# Recognizing a helical face of a Dyella tail assembly chaperone

The site on this tail assembly chaperone from Dyella posed a problem of mixed chemistry. Its helices and connecting loop displayed methionine, valine, leucine and alanine among charged side chains, so a binder had to cover nonpolar surface while accommodating polar neighbours.

Target sequence: MSTMEAFAIRQRANDGRRVALTLPDGSPTDHWLQIRSQWSDAFRQAREEAMQQVARMAQAGKAELDAALEQSLLAVRAALVSDWSFDEPCVPDNVCAFLREAPQIAELVDRAGADDQAFFGNAFASSPTG

Starting minibinder, 86 residues: SEEERVERLLEVLFFILRMARLSPPEAEFLIRAILRRARRRGGLGNARIAREAARQIEGVLRRLDPSLERTLERIEEAIRRFEASQ

The predicted pose of the binder on its target:
């Protein structure tokens, strides 16, 4: 049990980590996102919902399909964001709108969610020598 | 056009494969199999050939990783909707 517990990452994946935001020119800000890991339950569920939605669009016209693909990708990325420093409520519609207007932040969210070492470094690190 | 319809089916399948976290080489291999079969049998304008290739990809995924059951269900649904839009 205790040895297997060292491999357990679900709670940390769901809790996420704080990521500071910079302006497009690289200048620091006081703003941040709380970003879940790619292994989080919310991200897995969002991916499953996106597959379902997009599969229903296989007969759609090009413009309708392109819009559905864009929105589905934004929704999947938005599921990684559990909280933020902005005054607006951190809810899916608001997060999607922000990521649509800040594509460089959407890419940051993807990279931050995929950075397993940042979430689980203690679980993946060698035991310290005492 | 029929070629455009087939291209949209491929976009849907590629999105589903990416969401299922297949590696880029695996996803490209599967999509490339559809394109290769379509070219041999008369091009992307032949929806029946594209459907047959997509079902072959479904079969490969089922053998490769049976745990992809939800992904396979979404691929099957996409094929059914593509066929129904004729």
């Amino acid at each position: 049990m205790s040895t297997m517990e060292a491999f357990a990452i679900r709670q940390r994946a769901n809790d996420g980590r704080r990521v500071a935001l910079t302006l497009p020119d690289g200048s620091p800000t006081d703003h941040w996102l709380q970003i879940r890991s790619q292994w989080s339950d919310a991200f897995r569920q969002a991916r499953e919902e996106a597959m379902q939605q997009v599969a229903r669009m296989a007969q759609a016209g090009k413009a309708e399909l392109d819009a559905a693909l864009e929105q589905s990708l934004l929704a999947v990325r938005a599921a990684l964001v559990s909280d933020w420093s902005f005054d607006e409520p951190c809810v899916p519609d608001n997060v999607c709108a922000f990521l649509r207007e800040a594509p460089q932040i959407a890419e940051l969210v993807d990279r931050a969610g995929a950075d397993d070492q940042a979430f689980f470094g203690n679980a993946f690190a060698s035991s310290p020598t005492g | 056009s029929e070629e455009e319809r087939v291209e949209r089916l491929l976009e849907v399948l590629f999105f589903i494969l990416r969401m299922a976290r297949l590696s880029p080489p695996e996803a490209e291999f599967l999509i490339r199999a559809i394109l290769r079969r379509a070219r041999r049998r008369g091009g992307l304008g032949n929806a029946r050939i594209a459907r047959e290739a997509a079902r072959q990809i479904e079969g490969v995924l089922r053998r490769l990783d049976p745990s992809l059951e939800r992904t396979l269900e979404r691929i099957e649904e996409a094929i059914r909707r593509f066929e129904a839009s004729q």

The binder approached mainly through helices 1 and 4. All structures and binding effects described here were computed, not observed.

## Trial 1: R81A

Binder Arg81, in helix 4, lay against target Arg56 and Gln59. With R81A, predicted affinity was essentially neither gained nor lost, and the starting design remained the current lead. Alanine only grazed the target, suggesting that the arginine had contributed little overall.

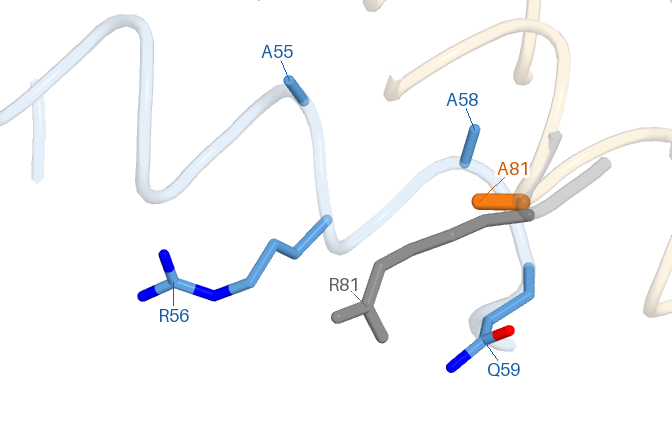
R81A near target Ala55, Arg56, Ala58 and Gln59, with the old side chain gray, the new one orange and target residues blue. Dashes in these pictures mark polar contacts in a single prediction; the discussion ignores those that don't recur across predictions.

## Trial 2: R21V and E77M

The binder's loop residue Arg21 hydrogen-bonded to target Gln38 and touched Trp39 and the like-charged Arg47; binder Glu77 touched target Ala55. With both substitutions in place, the binder was predicted to underperform the current lead. No reliable bound structure emerged, and neither change could be blamed individually.

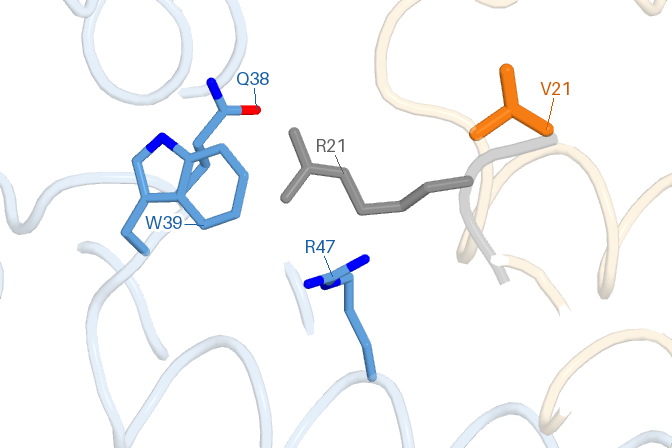
R21V near target Gln38, Trp39 and Arg47.

## Trial 3: R21E

This substitution reversed the charge of binder Arg21, beside target Arg47. Modelling placed R21E below the current lead. The binding geometry was uncertain, but offering an opposite charge was evidently not enough.

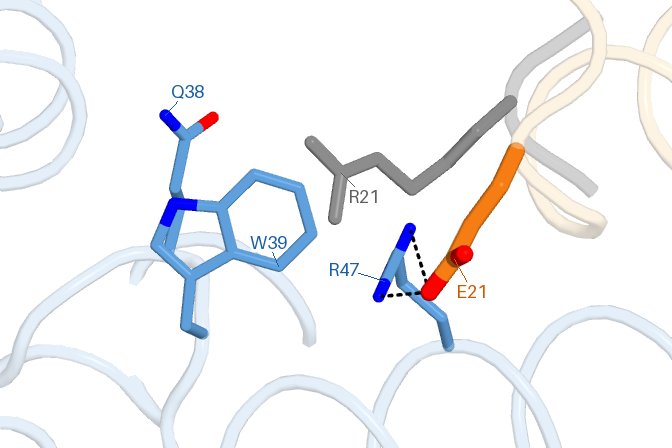
R21E near target Gln38, Trp39 and Arg47.

## Trial 4: F15H and R21Q

Binder Phe15, in helix 1, covered target Ala50, Val54, Leu69 and Ser72, while Arg21 met target Gln38, Trp39 and Arg47. When introduced together, F15H and R21Q severely impaired predicted binding and left no dependable complex. Polar histidine may have suited this largely nonpolar patch poorly, although its effect was not isolated.

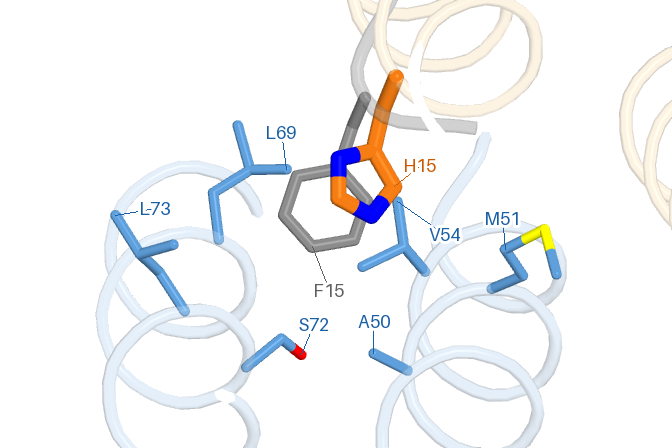
F15H, overlaid on the earlier pose, near target Ala50, Val54, Leu69 and Ser72.

## Trial 5: E11M, F15G, R70N and R74L

Binder Glu11 sat near target Asp66, Phe15 covered the Val54 patch, Arg70 formed a salt bridge with target Glu48, and Arg74 touched target Met51 and Gln52. As a result of these substitutions, much predicted affinity was lost. The binder could not be placed reliably; removing the Phe15 ring was one plausible cause among several.

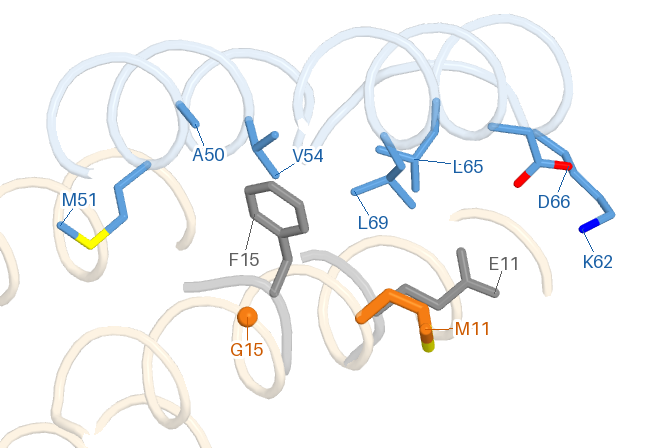
F15G and E11M, overlaid on the earlier pose, near target Val54, Leu65, Asp66 and Leu69.

## Trial 6: I16V, R74K, E77R and S85W

Binder Ile16 rested on target Met51 and Ala55; along helix 4, Arg74, Glu77 and Ser85 met target Met51/Gln52, Ala55 and Gln59, respectively. The variant was predicted to fall far short of the current lead, with no credible binding mode. Shortening Ile16 or bringing positive charge near target Arg56 might have contributed.

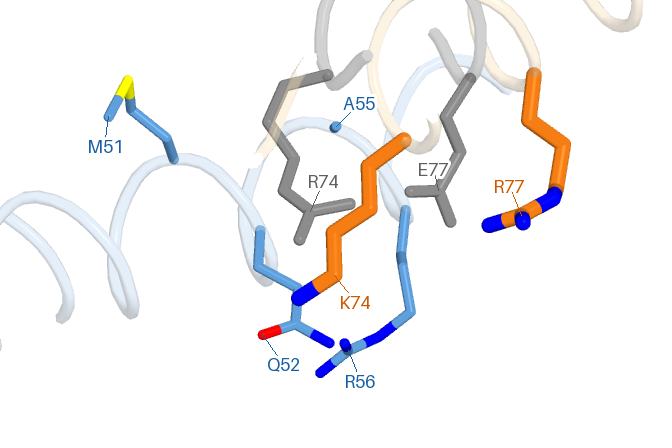
R74K and E77R, overlaid on the earlier pose, near target Met51, Gln52, Ala55 and Arg56.

## Trial 7: R21G

This substitution removed the binder side chain that touched target Gln38, Trp39 and Arg47. Modelling placed R21G above the current lead, and it was carried forward.

Gly21 scarcely reached the target. Binder Thr71 gained contact with target Met51, while Ile16 lost target Ala55 and Ser85 drew back from target Gln59. Because the valine, glutamate and glutamine variants had also removed the positive charge, relief of repulsion seemed an incomplete explanation. The loop may have benefited from glycine's small size or backbone freedom.

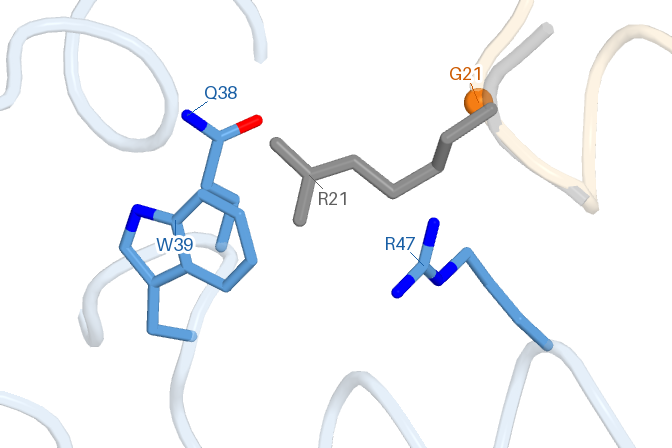
R21G near target Gln38, Trp39 and Arg47.

## Trial 8: M19Q

Binder Met19, in helix 1, touched target Arg47, Met51 and Val76, and its backbone hydrogen-bonded to Arg47. When introduced into this binder, M19Q greatly weakened predicted binding. No trustworthy complex resulted; in this setting, an amide may have been a poor replacement for methionine's nonpolar contacts.

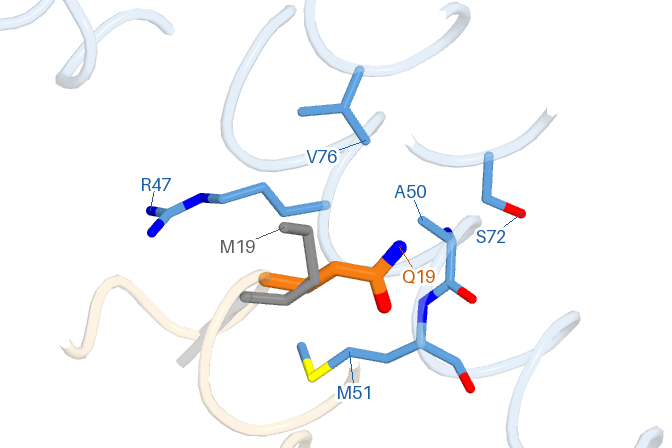
M19Q, overlaid on the earlier pose, near target Arg47, Met51 and Val76.

## Trial 9: R8N, I16L, R81N and S85E

Binder Arg8 hydrogen-bonded to the backbone of target Ala60 and touched Gly61 and Leu65. Binder Ile16 met target Met51, Arg81 met target Arg56 and Gln59, and Ser85 grazed that glutamine. With these substitutions, predicted affinity was lost.

Asn8 kept the hydrogen bond but lost target Gly61, and Leu16 still touched target Met51. Asn81 hydrogen-bonded to target Ala55 and Gln59, and Glu85 also reached Gln59. These contacts did not readily explain the decline.

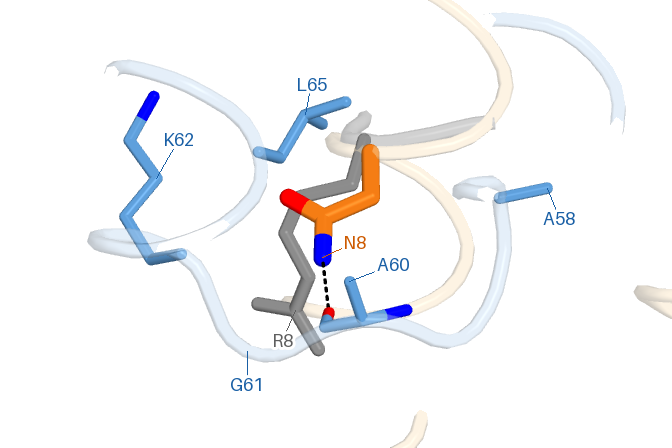
R8N near target Ala60, Gly61 and Leu65.

## Trial 10: R74Y and R81Y

Binder Arg74 lay on target Met51 and Gln52, and Arg81 on target Arg56 and Gln59. With both tyrosines in place, the binder was predicted to outbind the current lead and succeeded it.

The rings kept the same partners. Binder Glu77 gained a salt bridge with target Arg56, Ile16 and Ser85 recovered their earlier contacts, and Thr71 lost its own. Broad, neutral rings may have covered the surface better and eased repulsion from target Arg56, but the credit belonged to the pair.

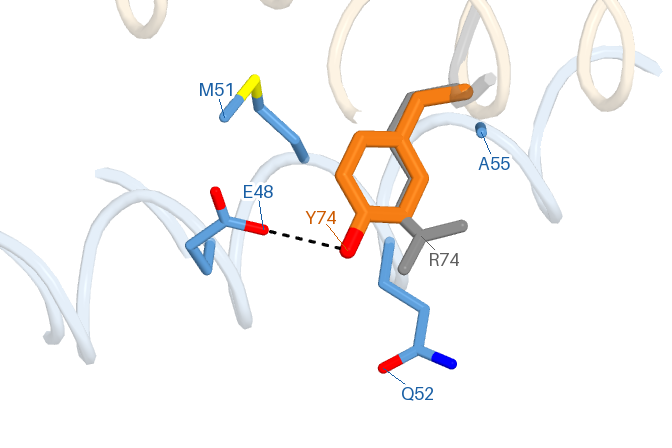
R74Y near target Glu48, Met51, Gln52 and Ala55.

## Trial 11: A78W

Binder Ala78, in helix 4, faced target Ala55. Modelling placed A78W far below the current lead, without a convincing bound arrangement. The large, rigid indole probably could not fit where the helices approached so closely.

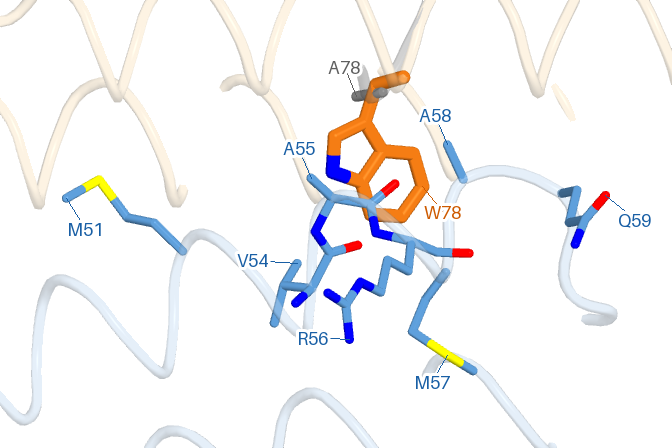
A78W, overlaid on the earlier pose, near target Val54, Ala55 and Ala58.

## Trial 12: R8E, E11S, V12I and F82L

Binder Arg8 engaged the target's Ala60 loop, Glu11 now paired with target Lys62, Val12 nestled against target Val54, Ala58 and Leu65, and Phe82 brushed target Ala58. Together, the substitutions sharply impaired predicted binding and left the geometry unresolved. Lost polar interactions or crowding at binder position 12 could have been responsible.

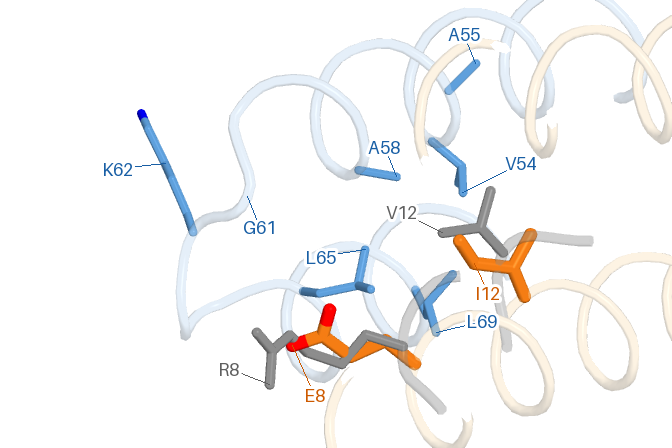
V12I and R8E near target Val54, Ala58, Lys62 and Leu65.

## Trial 13: R70Q

Binder Arg70 formed a salt bridge with target Glu48. With R70Q, predicted affinity hardly changed, and the current lead stood. Glutamine made no persistent target contact, so the bridge seemed dispensable, as solvent-exposed ion pairs often are.

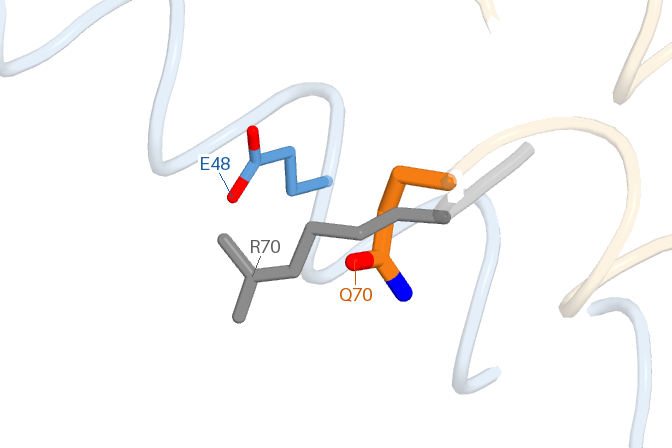
R70Q near target Glu48.

## Trial 14: I16M and A78L

Binder Ile16 and Ala78 both touched target Ala55, and Ile16 also met Met51. With I16M and A78L in place, the binder was predicted to roughly match the current lead, which was retained.

Met16 kept target Met51, and Leu78 contacted target Ala58. Binder Arg8 shifted its hydrogen bond to that alanine's backbone, Glu7 paired with target Lys62, and Glu77 lost its salt bridge. The interface apparently absorbed moderate extra bulk by rearranging.

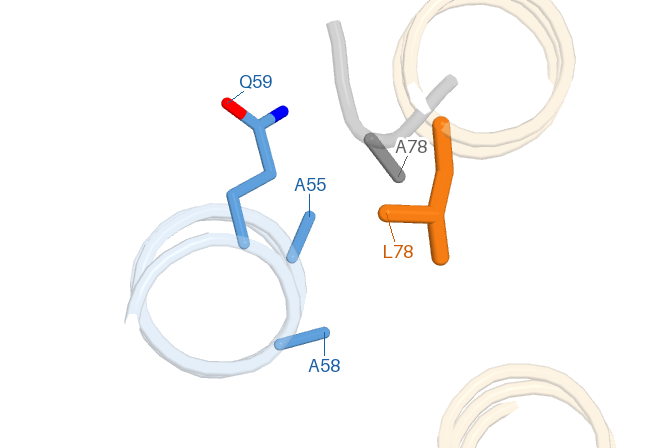
A78L near target Ala55, Ala58 and Gln59.

## Trial 15: M19Q, A20G, I31V and L35H

Binder Met19 touched target Arg47, Met51 and Val76, and Ala20 grazed target Met51. Ile31 and Leu35, in binder helix 2, made no lasting target contact. Modelling placed the combination above the current lead, and all four substitutions were kept.

Gln19 retained the backbone hydrogen bond and the Met51 contact, Gly20 only skimmed the target, and Val31 and His35 stayed clear. These contacts did not explain the gain. Since M19Q alone had fared badly, its effect probably depended on its companions or on the tyrosines acquired meanwhile.

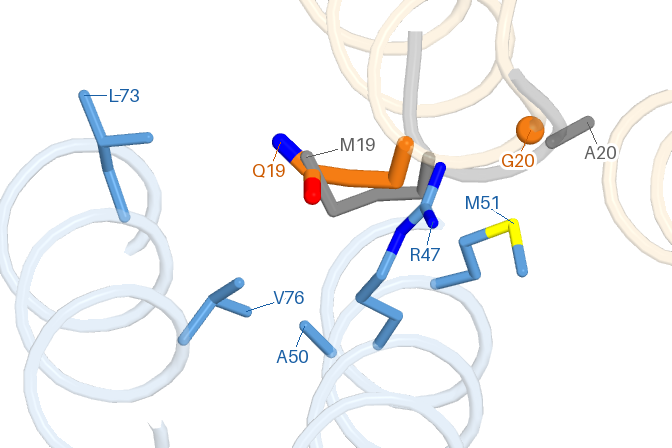
M19Q and A20G near target Arg47, Met51 and Val76.

## Trial 16: I16L

Binder Ile16 lay against target Met51 and Ala55. When introduced alone, I16L severely impaired predicted binding, left no reliable complex and was discarded. Leucine has the same volume but branches differently, so shape probably mattered, although leucine and methionine had both reached target Met51 in other backgrounds.

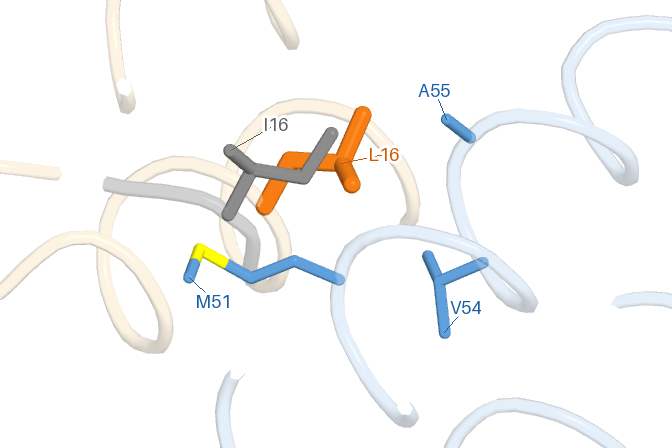
I16L, overlaid on the earlier pose, near target Met51, Val54 and Ala55.

## What the target wants from a binder

The best design came from trial 15 and carried M19Q, A20G, R21G, I31V, L35H, R74Y and R81Y. It was predicted to bind far better than the start, with a confidently modelled interface.

Final sequence: SEEERVERLLEVLFFILRQGGLSPPEAEFLVRAIHRRARRRGGLGNARIAREAARQIEGVLRRLDPSLERTLEYIEEAIRYFEASQ

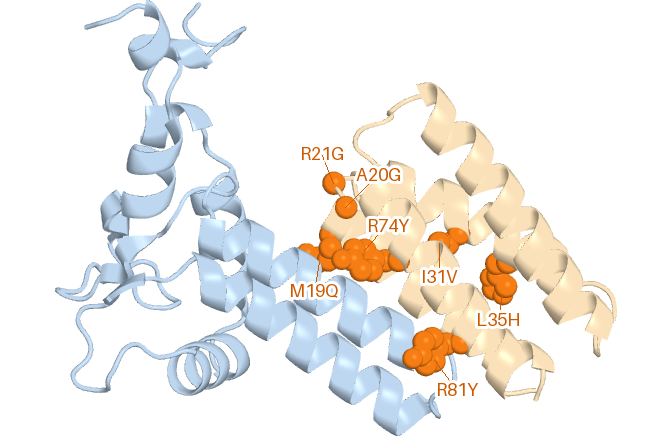
The final complex, with the target pale blue, the binder pale orange and substituted side chains as orange spheres.

The predictions favored a nonpolar core on binder helix 1: Val12 against target Val54, Ala58 and Leu65, aromatic Phe15 against target Ala50, Val54, Leu69 and Leu73, and β-branched Ile16 against target Met51 and Ala55. Binder Arg8 and Glu11 bordered this core, engaging the target's Ala60 backbone and Lys62. Of these positions, only 16 was varied alone.

On binder helix 4, the predictions favored paired tyrosines, with Tyr74 covering target Met51 and Gln52 and finally hydrogen-bonding to Glu48, and Tyr81 covering target Arg56 and Gln59. Small Ala78 sufficed between them, and the Arg70 salt bridge appeared optional. Glycine was preferred at binder position 21, and Gln19 only in the company of other substitutions.

The changes to avoid, by prediction, were tryptophan at binder position 78, glutamate at 21, leucine at 16 and, less certainly, loss of the Phe15 ring.